# Editing a nanobody against an archaeal YhbY family RNA-binding protein

Target sequence: MDKIKLKQHAKNLQPVLRIGKNGINENVVIEVEKLLKKRYIIKIKVLNNCPIEDIKQIIEFVLTKTGSELVSKVGNTFTIYRRKAKAK

Starting nanobody, numbered sequentially along the chain: QVQLVESGGGLVQAEGSLRLSCLVSGDDAMDYSLGWYRQAPGKQREFVARIGFLDTTEYADSVRGRFTISKDNSKKTLYLQMGSLQPEDTAVYYCRLRSYGDYWGQGTQVTVSS

Predicted structure:
């Protein structure tokens, strides 16, 4: 899969998860895992009320906890990829 | 079964270089997120570098420009090339594979003398 093609696809994605006033926690990891099991690429938006000011820290937390890859980062949004598990 | 075996650690002088290897067993294991973490005595384990299926790399700010993560799919091996080593890089380095499971190696000690 071509990284350039994934970045182009990410531009057209709508955020499916928003990180807001509760910041990053275990519930965020649980939701990201659920989304990645269904989709191999998702966009996440960090809301202005998030207490974590540096989006890099949020991205690092998500990548580390979920084993996903960063596809792109645009403003307060970022798009991650993880190979989808085969259905049972 | 996924297994991760680190090697290449040791004692090195400051400003020196060292290359760590991690042999990754398991079908399709090289297609998932692979990374290096480290833990210094009395500190929490911290992220060092990762490389994914798309060969996208990420580095901790403390190692960016000095360390290079790479992989060789044919040898099923993950590498960490460490340059310009400093005493604060002293730690046990762990290889990690993150798929739908979370797998860690046993670690390899890196000690940087001043």
């Amino acid at each position: 899969m071509d990284k350039i093609k994934l970045k182009q696809h990410a531009k057209n994605l709508q955020p499916v998860l928003r990180i807001g006033k509760n910041g990053i926690n275990e519930n965020v990891v649980i939701e990201v895992e659920k989304l990645l099991k269904k989709r191999y690429i998702i966009k996440i938006k960090v809301l202005n009320n998030c207490p974590i000011e540096d989006i890099k820290q949020i991205i690092e937390f998500v990548l580390t906890k979920t084993g996903s890859e960063l596809v792109s980062k645009v403003g307060n949004t970022f798009t991650i990829y993880r190979r989808k598990a085969k259905a049972k | 079964q996924v297994q991760l075996v680190e090697s290449g650690g040791g004692l090195v002088q400051a400003e020196g270089s060292l290359r760590l290897s991690c042999l990754v067993s398991g079908d399709d294991a090289m297609d998932y997120s692979l990374g290096w973490y480290r833990q210094a005595p009395g500190k929490q384990r911290e992220f060092v570098a990762r490389i994914g299926f798309l060969d996208t790399t990420e580095y901790a700010d403390s190692v960016r420009g000095r360390f290079t993560i790479s992989k060789d799919n044919s040898k099923k091996t993950l590498y960490l090339q460490m340059g310009s080593l400093q005493p604060e890089d002293t730690a046990v380095y762990y290889c990690r594979l993150r798929s739908y499971g979370d797998y860690w190696g046993q670690g390899t000690q890196v000690t940087v003398s001043s």

All structures and binding effects described here are computed, and none has been measured.

## Variant 1

Problem: What does R96H, in the binder's CDR3, do to the starting design?

Solution: R96H is predicted to bind worse. The arginine hydrogen-bonds to the backbone of target T64, which the shorter histidine may not reach. The variant cannot be placed reliably, and the starting design remains the running best.

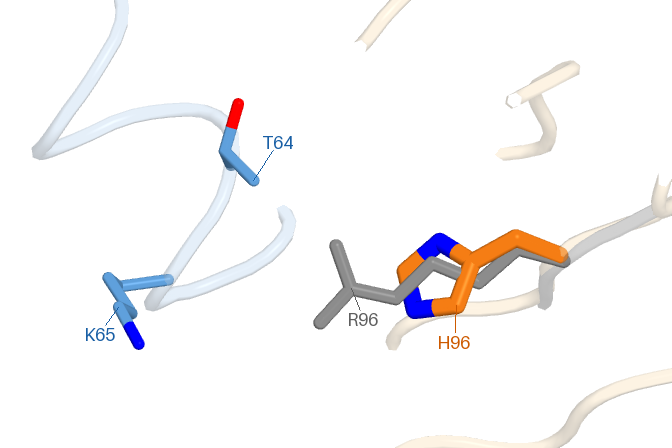
R96H on the earlier pose near target T64 and K65, with the old side chain gray, the new orange and target residues blue. Throughout, dashed lines are the polar contacts of just the one model drawn; the text goes by what most predictions agree on, which may be fewer bonds.

## Variant 2

Problem: How do T56Q in CDR2 and R98F in CDR3 fare together?

Solution: The calculation disfavors the pair. Binder T56 only grazes the target, while R98 forms a salt bridge with target E33 and a hydrogen bond to the K65 backbone. Phenylalanine can make neither, but the pose is uncertain and either edit could be responsible.

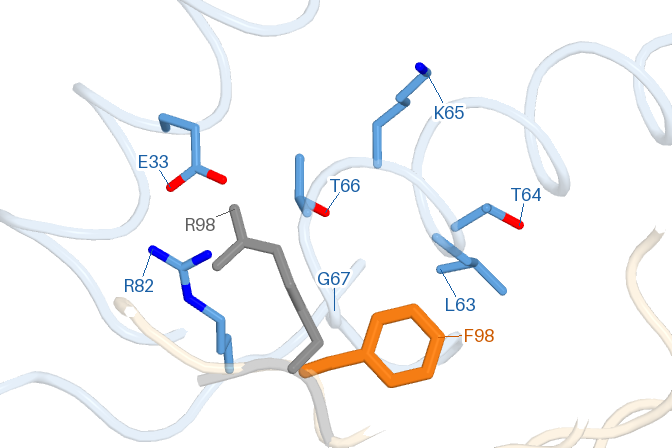
R98F on the earlier pose, with target E33, K65 and G67.

## Variant 3

Problem: What follows from D31Y and S33R, both in CDR1?

Solution: Predicted binding is weaker. Binder D31 pairs with target R83, and S33 lies against target G67. Losing the charge or crowding the glycine could each hurt, though no dependable pose emerges to tell which.

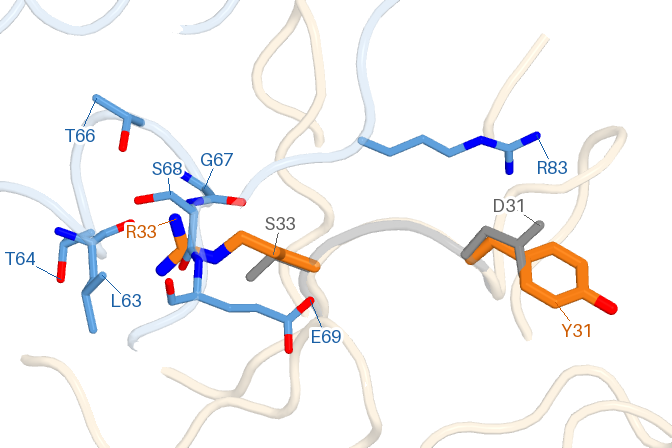
D31Y and S33R on the earlier pose, with target G67 and R83.

## Variant 4

Problem: What is the effect of Y32A in CDR1?

Solution: Y32A is expected to be a weaker binder, with an unresolved pose. The tyrosine rests against target R83, and alanine probably offers that long side chain too little surface.

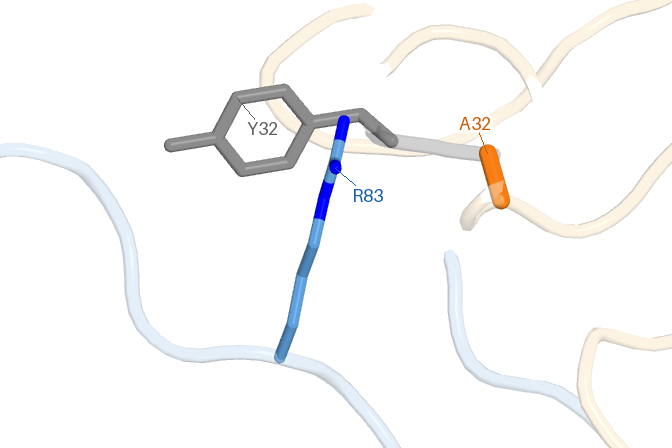
Y32A beside target R83.

## Variant 5

Problem: How does G52Y in CDR2 combine with R96V in CDR3?

Solution: Predicted binding is about unchanged, so neither edit is kept. The binder shifts, and where glycine hardly reached target E69, tyrosine meets L63, E69 and L70. Binder V96 has no stable contact, and both R96 and R50 lose hydrogen bonds to target T64. Gains and losses may cancel.

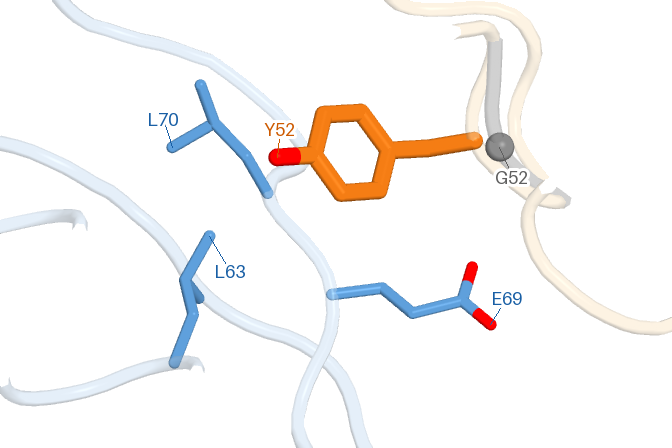
G52Y with target L63, E69 and L70, the old binder overlaid on the new pose.

## Variant 6

Problem: What happens with T56E in CDR2?

Solution: T56E is predicted to bind worse. The threonine sits at the fringe of target K3, E69 and L70. An added negative charge might repel E69, but the variant's placement is too doubtful to confirm this.

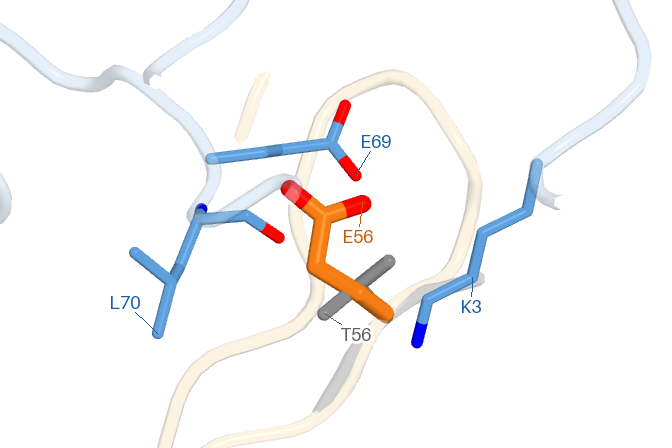
T56E on the earlier pose, with target K3, E69 and L70.

## Variant 7

Problem: How does the binder respond to S33G in CDR1 with Y100F in CDR3?

Solution: Together they are disfavored by the calculation, which settles on no pose. Glycine removes the side chain beside target G67, and phenylalanine lacks the hydroxyl available for Y100's hydrogen bonds to the target K84 and A85 backbone. Either loss might matter.

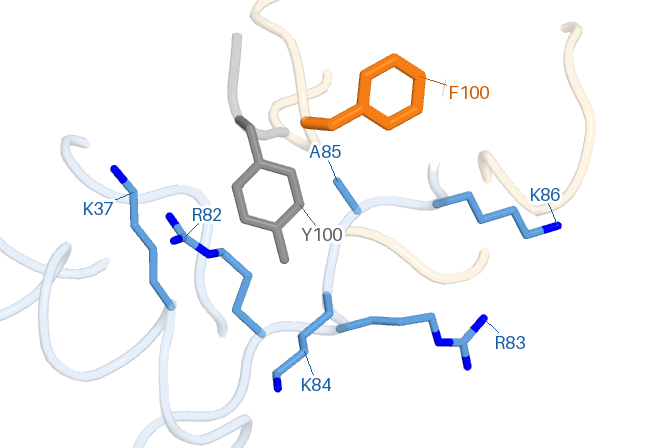
Y100F with target R83, K84 and A85.

## Variant 8

Problem: What comes of F53N in CDR2 with Y100H in CDR3?

Solution: This variant is predicted to bind better and becomes the running best. Binder N53 keeps the backbone hydrogen bond to target E69 and adds a hydrogen bond to Y81. Binder H100 bonds to target R82 and the backbone of R83 and A85, where tyrosine bonded to K84 and A85. Compact polar groups may suit these sites, though neither edit is tested alone.

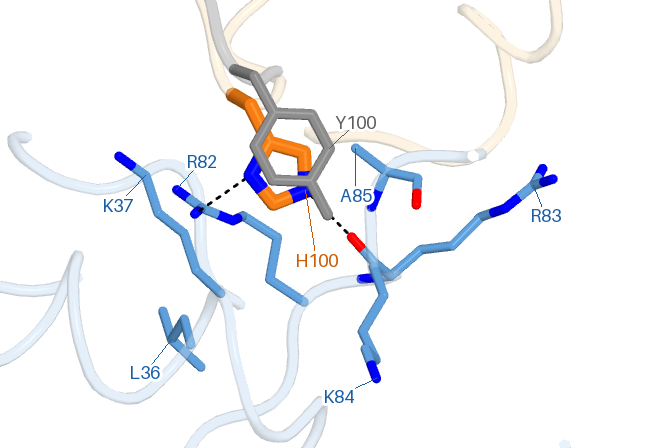
Y100H with target R82, R83, K84 and A85.

## Variant 9

Problem: What do the neighboring CDR2 edits N53H and L54Y do?

Solution: Predicted binding is much weaker, and the pose is undetermined. Binder N53 bonds to target Y81, while L54 nestles among target K3, L6, E69 and Y81. The larger rings may not fit this patch.

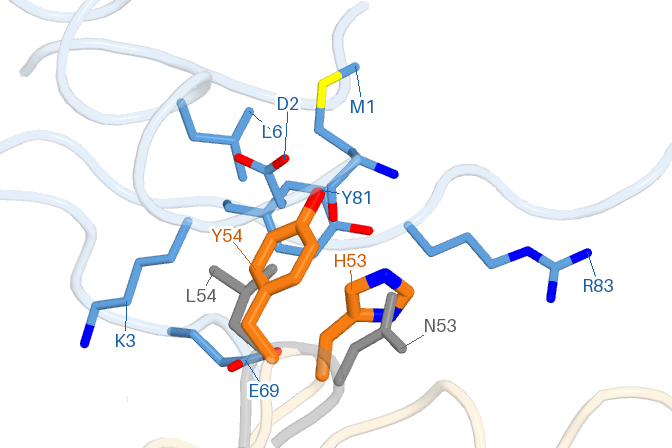
N53H and L54Y on the earlier pose, with target L6, E69 and Y81.

## Variant 10

Problem: How does D28P in CDR1 compare with the running best?

Solution: D28P is expected to be a far weaker binder, with no trustworthy placement. The aspartate forms salt bridges with target R83 and K86. Proline removes the charge and restricts the backbone, so it may also distort the loop.

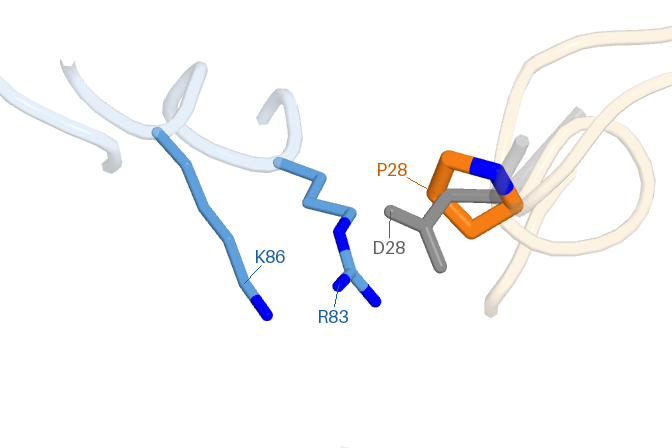
D28P with target R83 and K86.

## Variant 11

Problem: What results from D28E in CDR1 with H100D in CDR3?

Solution: The calculation strongly disfavors this pair and leaves its pose unclear. Glutamate retains the charge facing target R83 and K86, but aspartate replaces the ring lying along target R82, K84 and A85. Offering acids to this basic stretch appears insufficient.

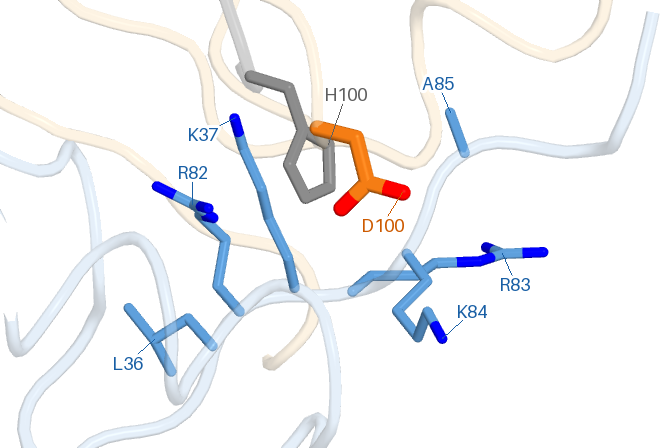
H100D with target R82, K84 and A85.

## Variant 12

Problem: Where do D28R in CDR1 and D55N in CDR2 lead?

Solution: Predicted binding is stronger, and both edits enter the running best. The contacts do not explain it: binder R28 gives up the salt bridges and lies against the like-charged target R83. Binder N55, like the aspartate, only brushes target E69. Removing an acid there may ease repulsion, but that edit is not isolated.

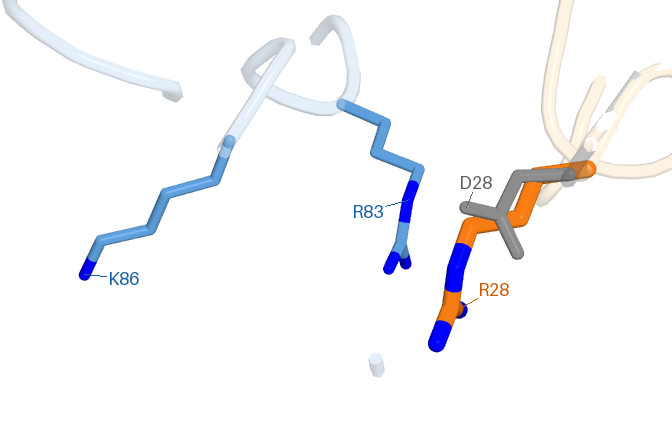
D28R with target R83 and K86.

## Variant 13

Problem: What is the effect of Y32I in CDR1 with N53F in CDR2?

Solution: The pair is predicted to bind much worse and cannot be positioned with confidence. Isoleucine removes the binder's ring against target R82 and R83, while phenylalanine forfeits the hydrogen bond to target Y81. Both could contribute.

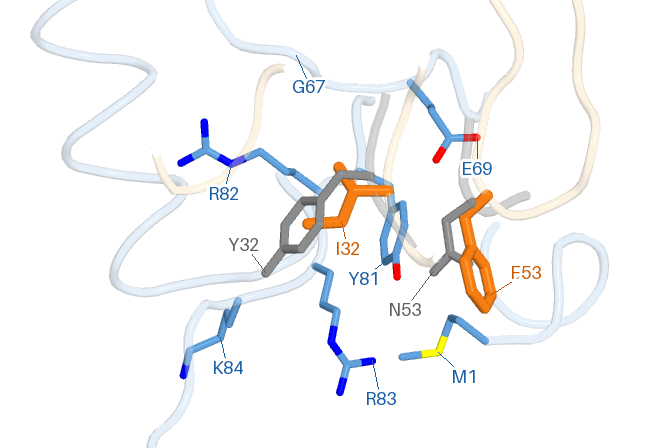
Y32I and N53F on the earlier pose, with target Y81, R82 and R83.

## Variant 14

Problem: What does R98F in CDR3 do on its own?

Solution: R98F is favored by the calculation and joins the running best. The binder shifts, trading the salt bridge with target E33 and a like-charge approach to R82 for a ring against T64. Binder F98 and S33 now make backbone hydrogen bonds with target G67, which may outweigh the loss of binder D31's salt bridge to target R83. Variant 2's different result could reflect T56Q or the earlier background.

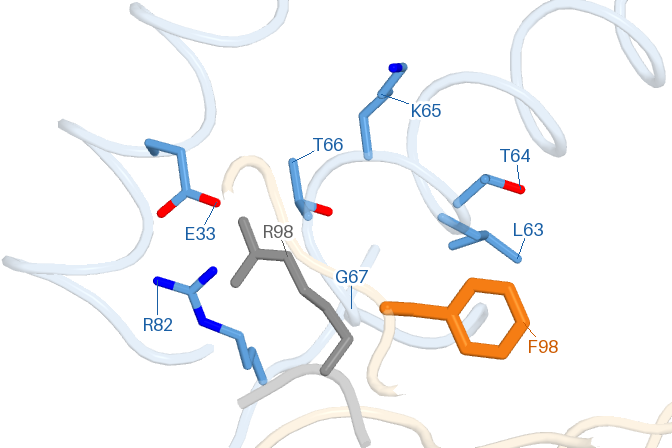
R98F with target E33, T64, G67 and R82.

## Variant 15

Problem: How does N53I in CDR2 fare?

Solution: N53I is expected to be a much weaker binder, and its pose is unreliable. The asparagine now touches target R83 and keeps its backbone hydrogen bond to E69. A branched, nonpolar side chain may fit these polar surroundings poorly.

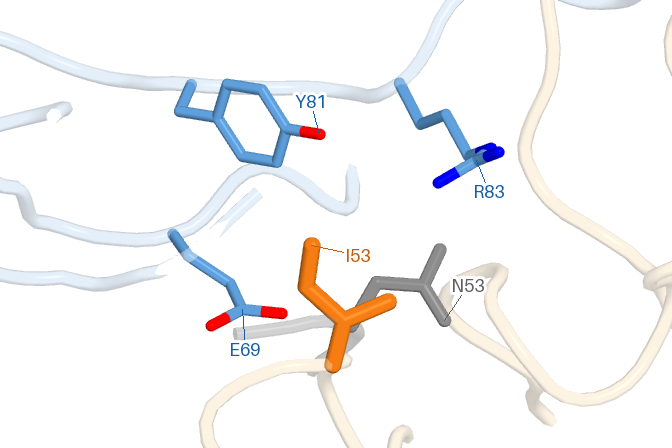
N53I with target E69, Y81 and R83.

## Variant 16

Problem: What happens when Y32I in CDR1 accompanies R50Y in CDR2?

Solution: Predicted binding is far weaker. Binder Y50 gives up the salt bridge with target E60 and meets L63 and L70 in a shifted pose. Binder I32 loses tyrosine's hold on target G67 and R82, and S33 also leaves G67. The new contacts apparently fail to compensate.

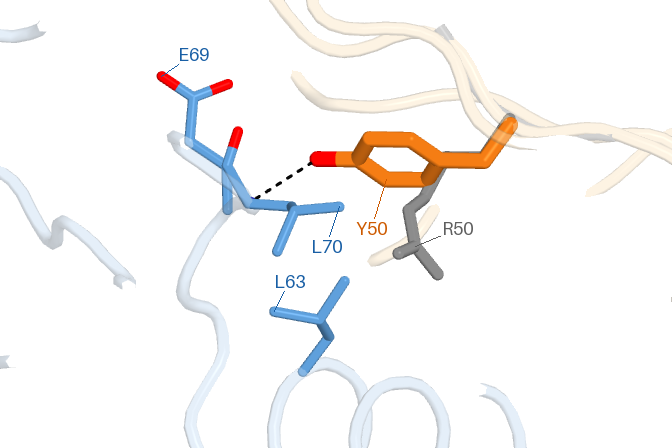
R50Y with target L63, E69 and L70, the old binder overlaid on the new pose.

## Variant 17

Problem: What follows from G52N in CDR2 with H100D in CDR3?

Solution: This variant is predicted to bind far worse, with no clear pose. Binder G52 is only marginally in contact with target E69, whereas H100 now lies against target E26 and V29 and hydrogen-bonds to E26. Aspartate could repel E26, although G52N may share the blame.

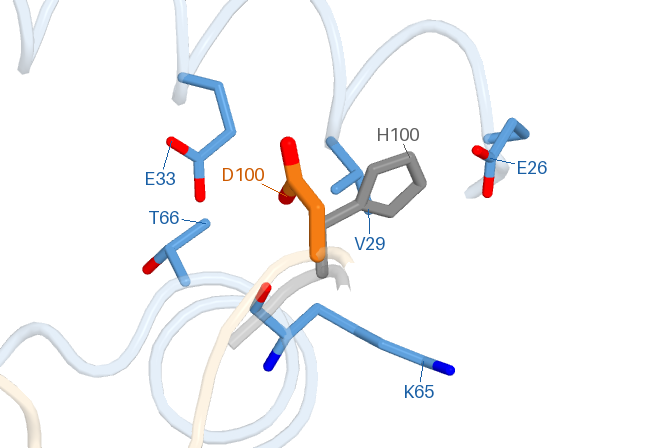
H100D on the earlier pose, with target E26, V29 and K65.

## Variant 18

Problem: What does R28D, returning to the starting CDR1 residue, do?

Solution: R28D is expected to be a stronger binder and is carried forward. The arginine touched target A85, while the aspartate just skims K86. The benefit may be indirect: binder D31 regains its salt bridge with target R83 and Y32 bonds to target E33, though T56 loses a hydrogen bond to target K3.

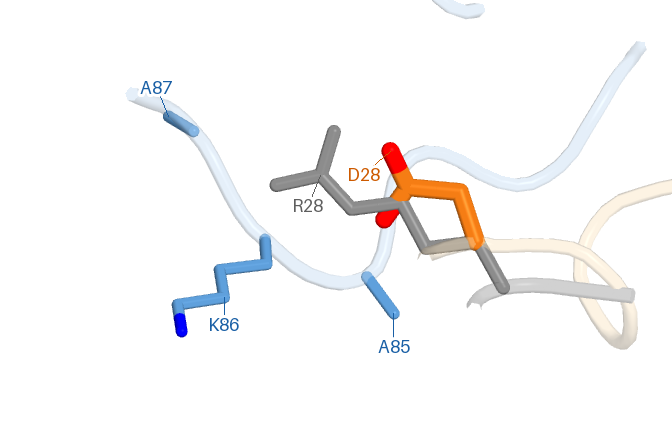
R28D with target A85, K86 and A87.

## Variant 19

Problem: How do R50E and L54A, both in CDR2, fare?

Solution: The calculation heavily disfavors them and yields no credible pose. Glutamate puts a like charge where binder R50 pairs with target E60. Alanine shrinks the side chain that meets target M1, L6, E69 and Y81. Either could account for the result.

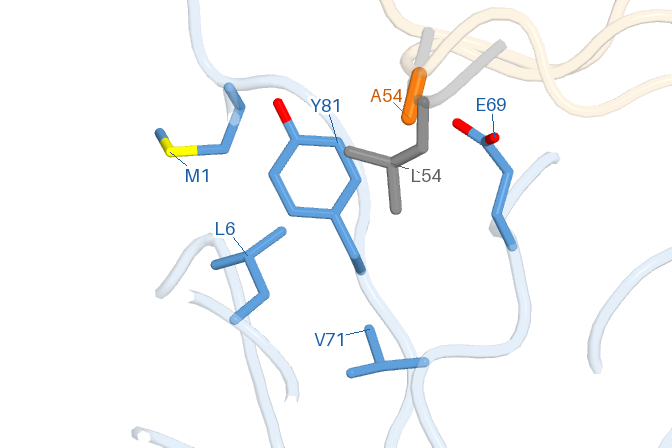
L54A on the earlier pose, with target M1, L6, E69 and Y81.

## The final design

Variant 18 is the overall best, carrying F53N, D55N, R98F and Y100H. It is predicted to bind far better than the starting design, with a confidently modelled interface.

Final sequence: QVQLVESGGGLVQAEGSLRLSCLVSGDDAMDYSLGWYRQAPGKQREFVARIGNLNTTEYADSVRGRFTISKDNSKKTLYLQMGSLQPEDTAVYYCRLFSHGDYWGQGTQVTVSS

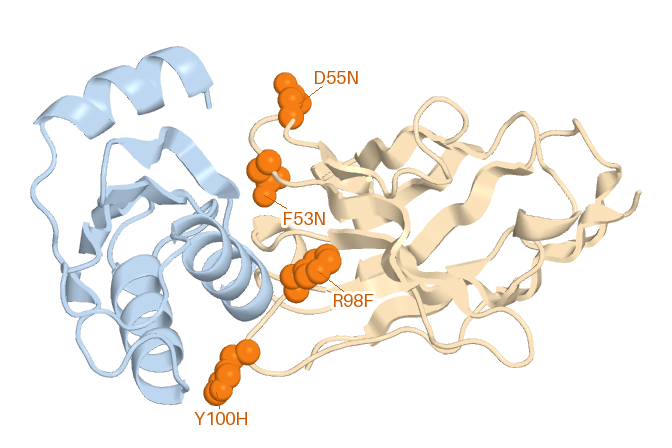
The final complex, with the target pale blue, the binder pale orange and side chains that differ from the start as orange spheres.

## What this target wants

The predictions favor a binder whose backbone hydrogen-bonds to target K65, G67 and E69, through binder H100, F98, S33, N53 and L54. Around this core, they favor phenylalanine at binder position 98 against target T64, tyrosine at 32 reaching target E33, K37 and R82, and asparagine at 53.

Support for other positions rests on contacts and paired edits: a small residue at 33, leucine at 54 against target L6 and Y81, and histidine at 100 beside target E26 and V29. Complementary charges complete the modelled interface, with binder R50 facing target E60, and binder D31 and D27 facing target R83 and K88. In the final pose, position 28 prefers aspartate to arginine.

The predictions argue against proline at 28, alanine at 32, isoleucine at 53, glutamate at 56 and histidine at 96. Isoleucine at 32 and aspartate at 100 are also suspect, though each appears only alongside another edit.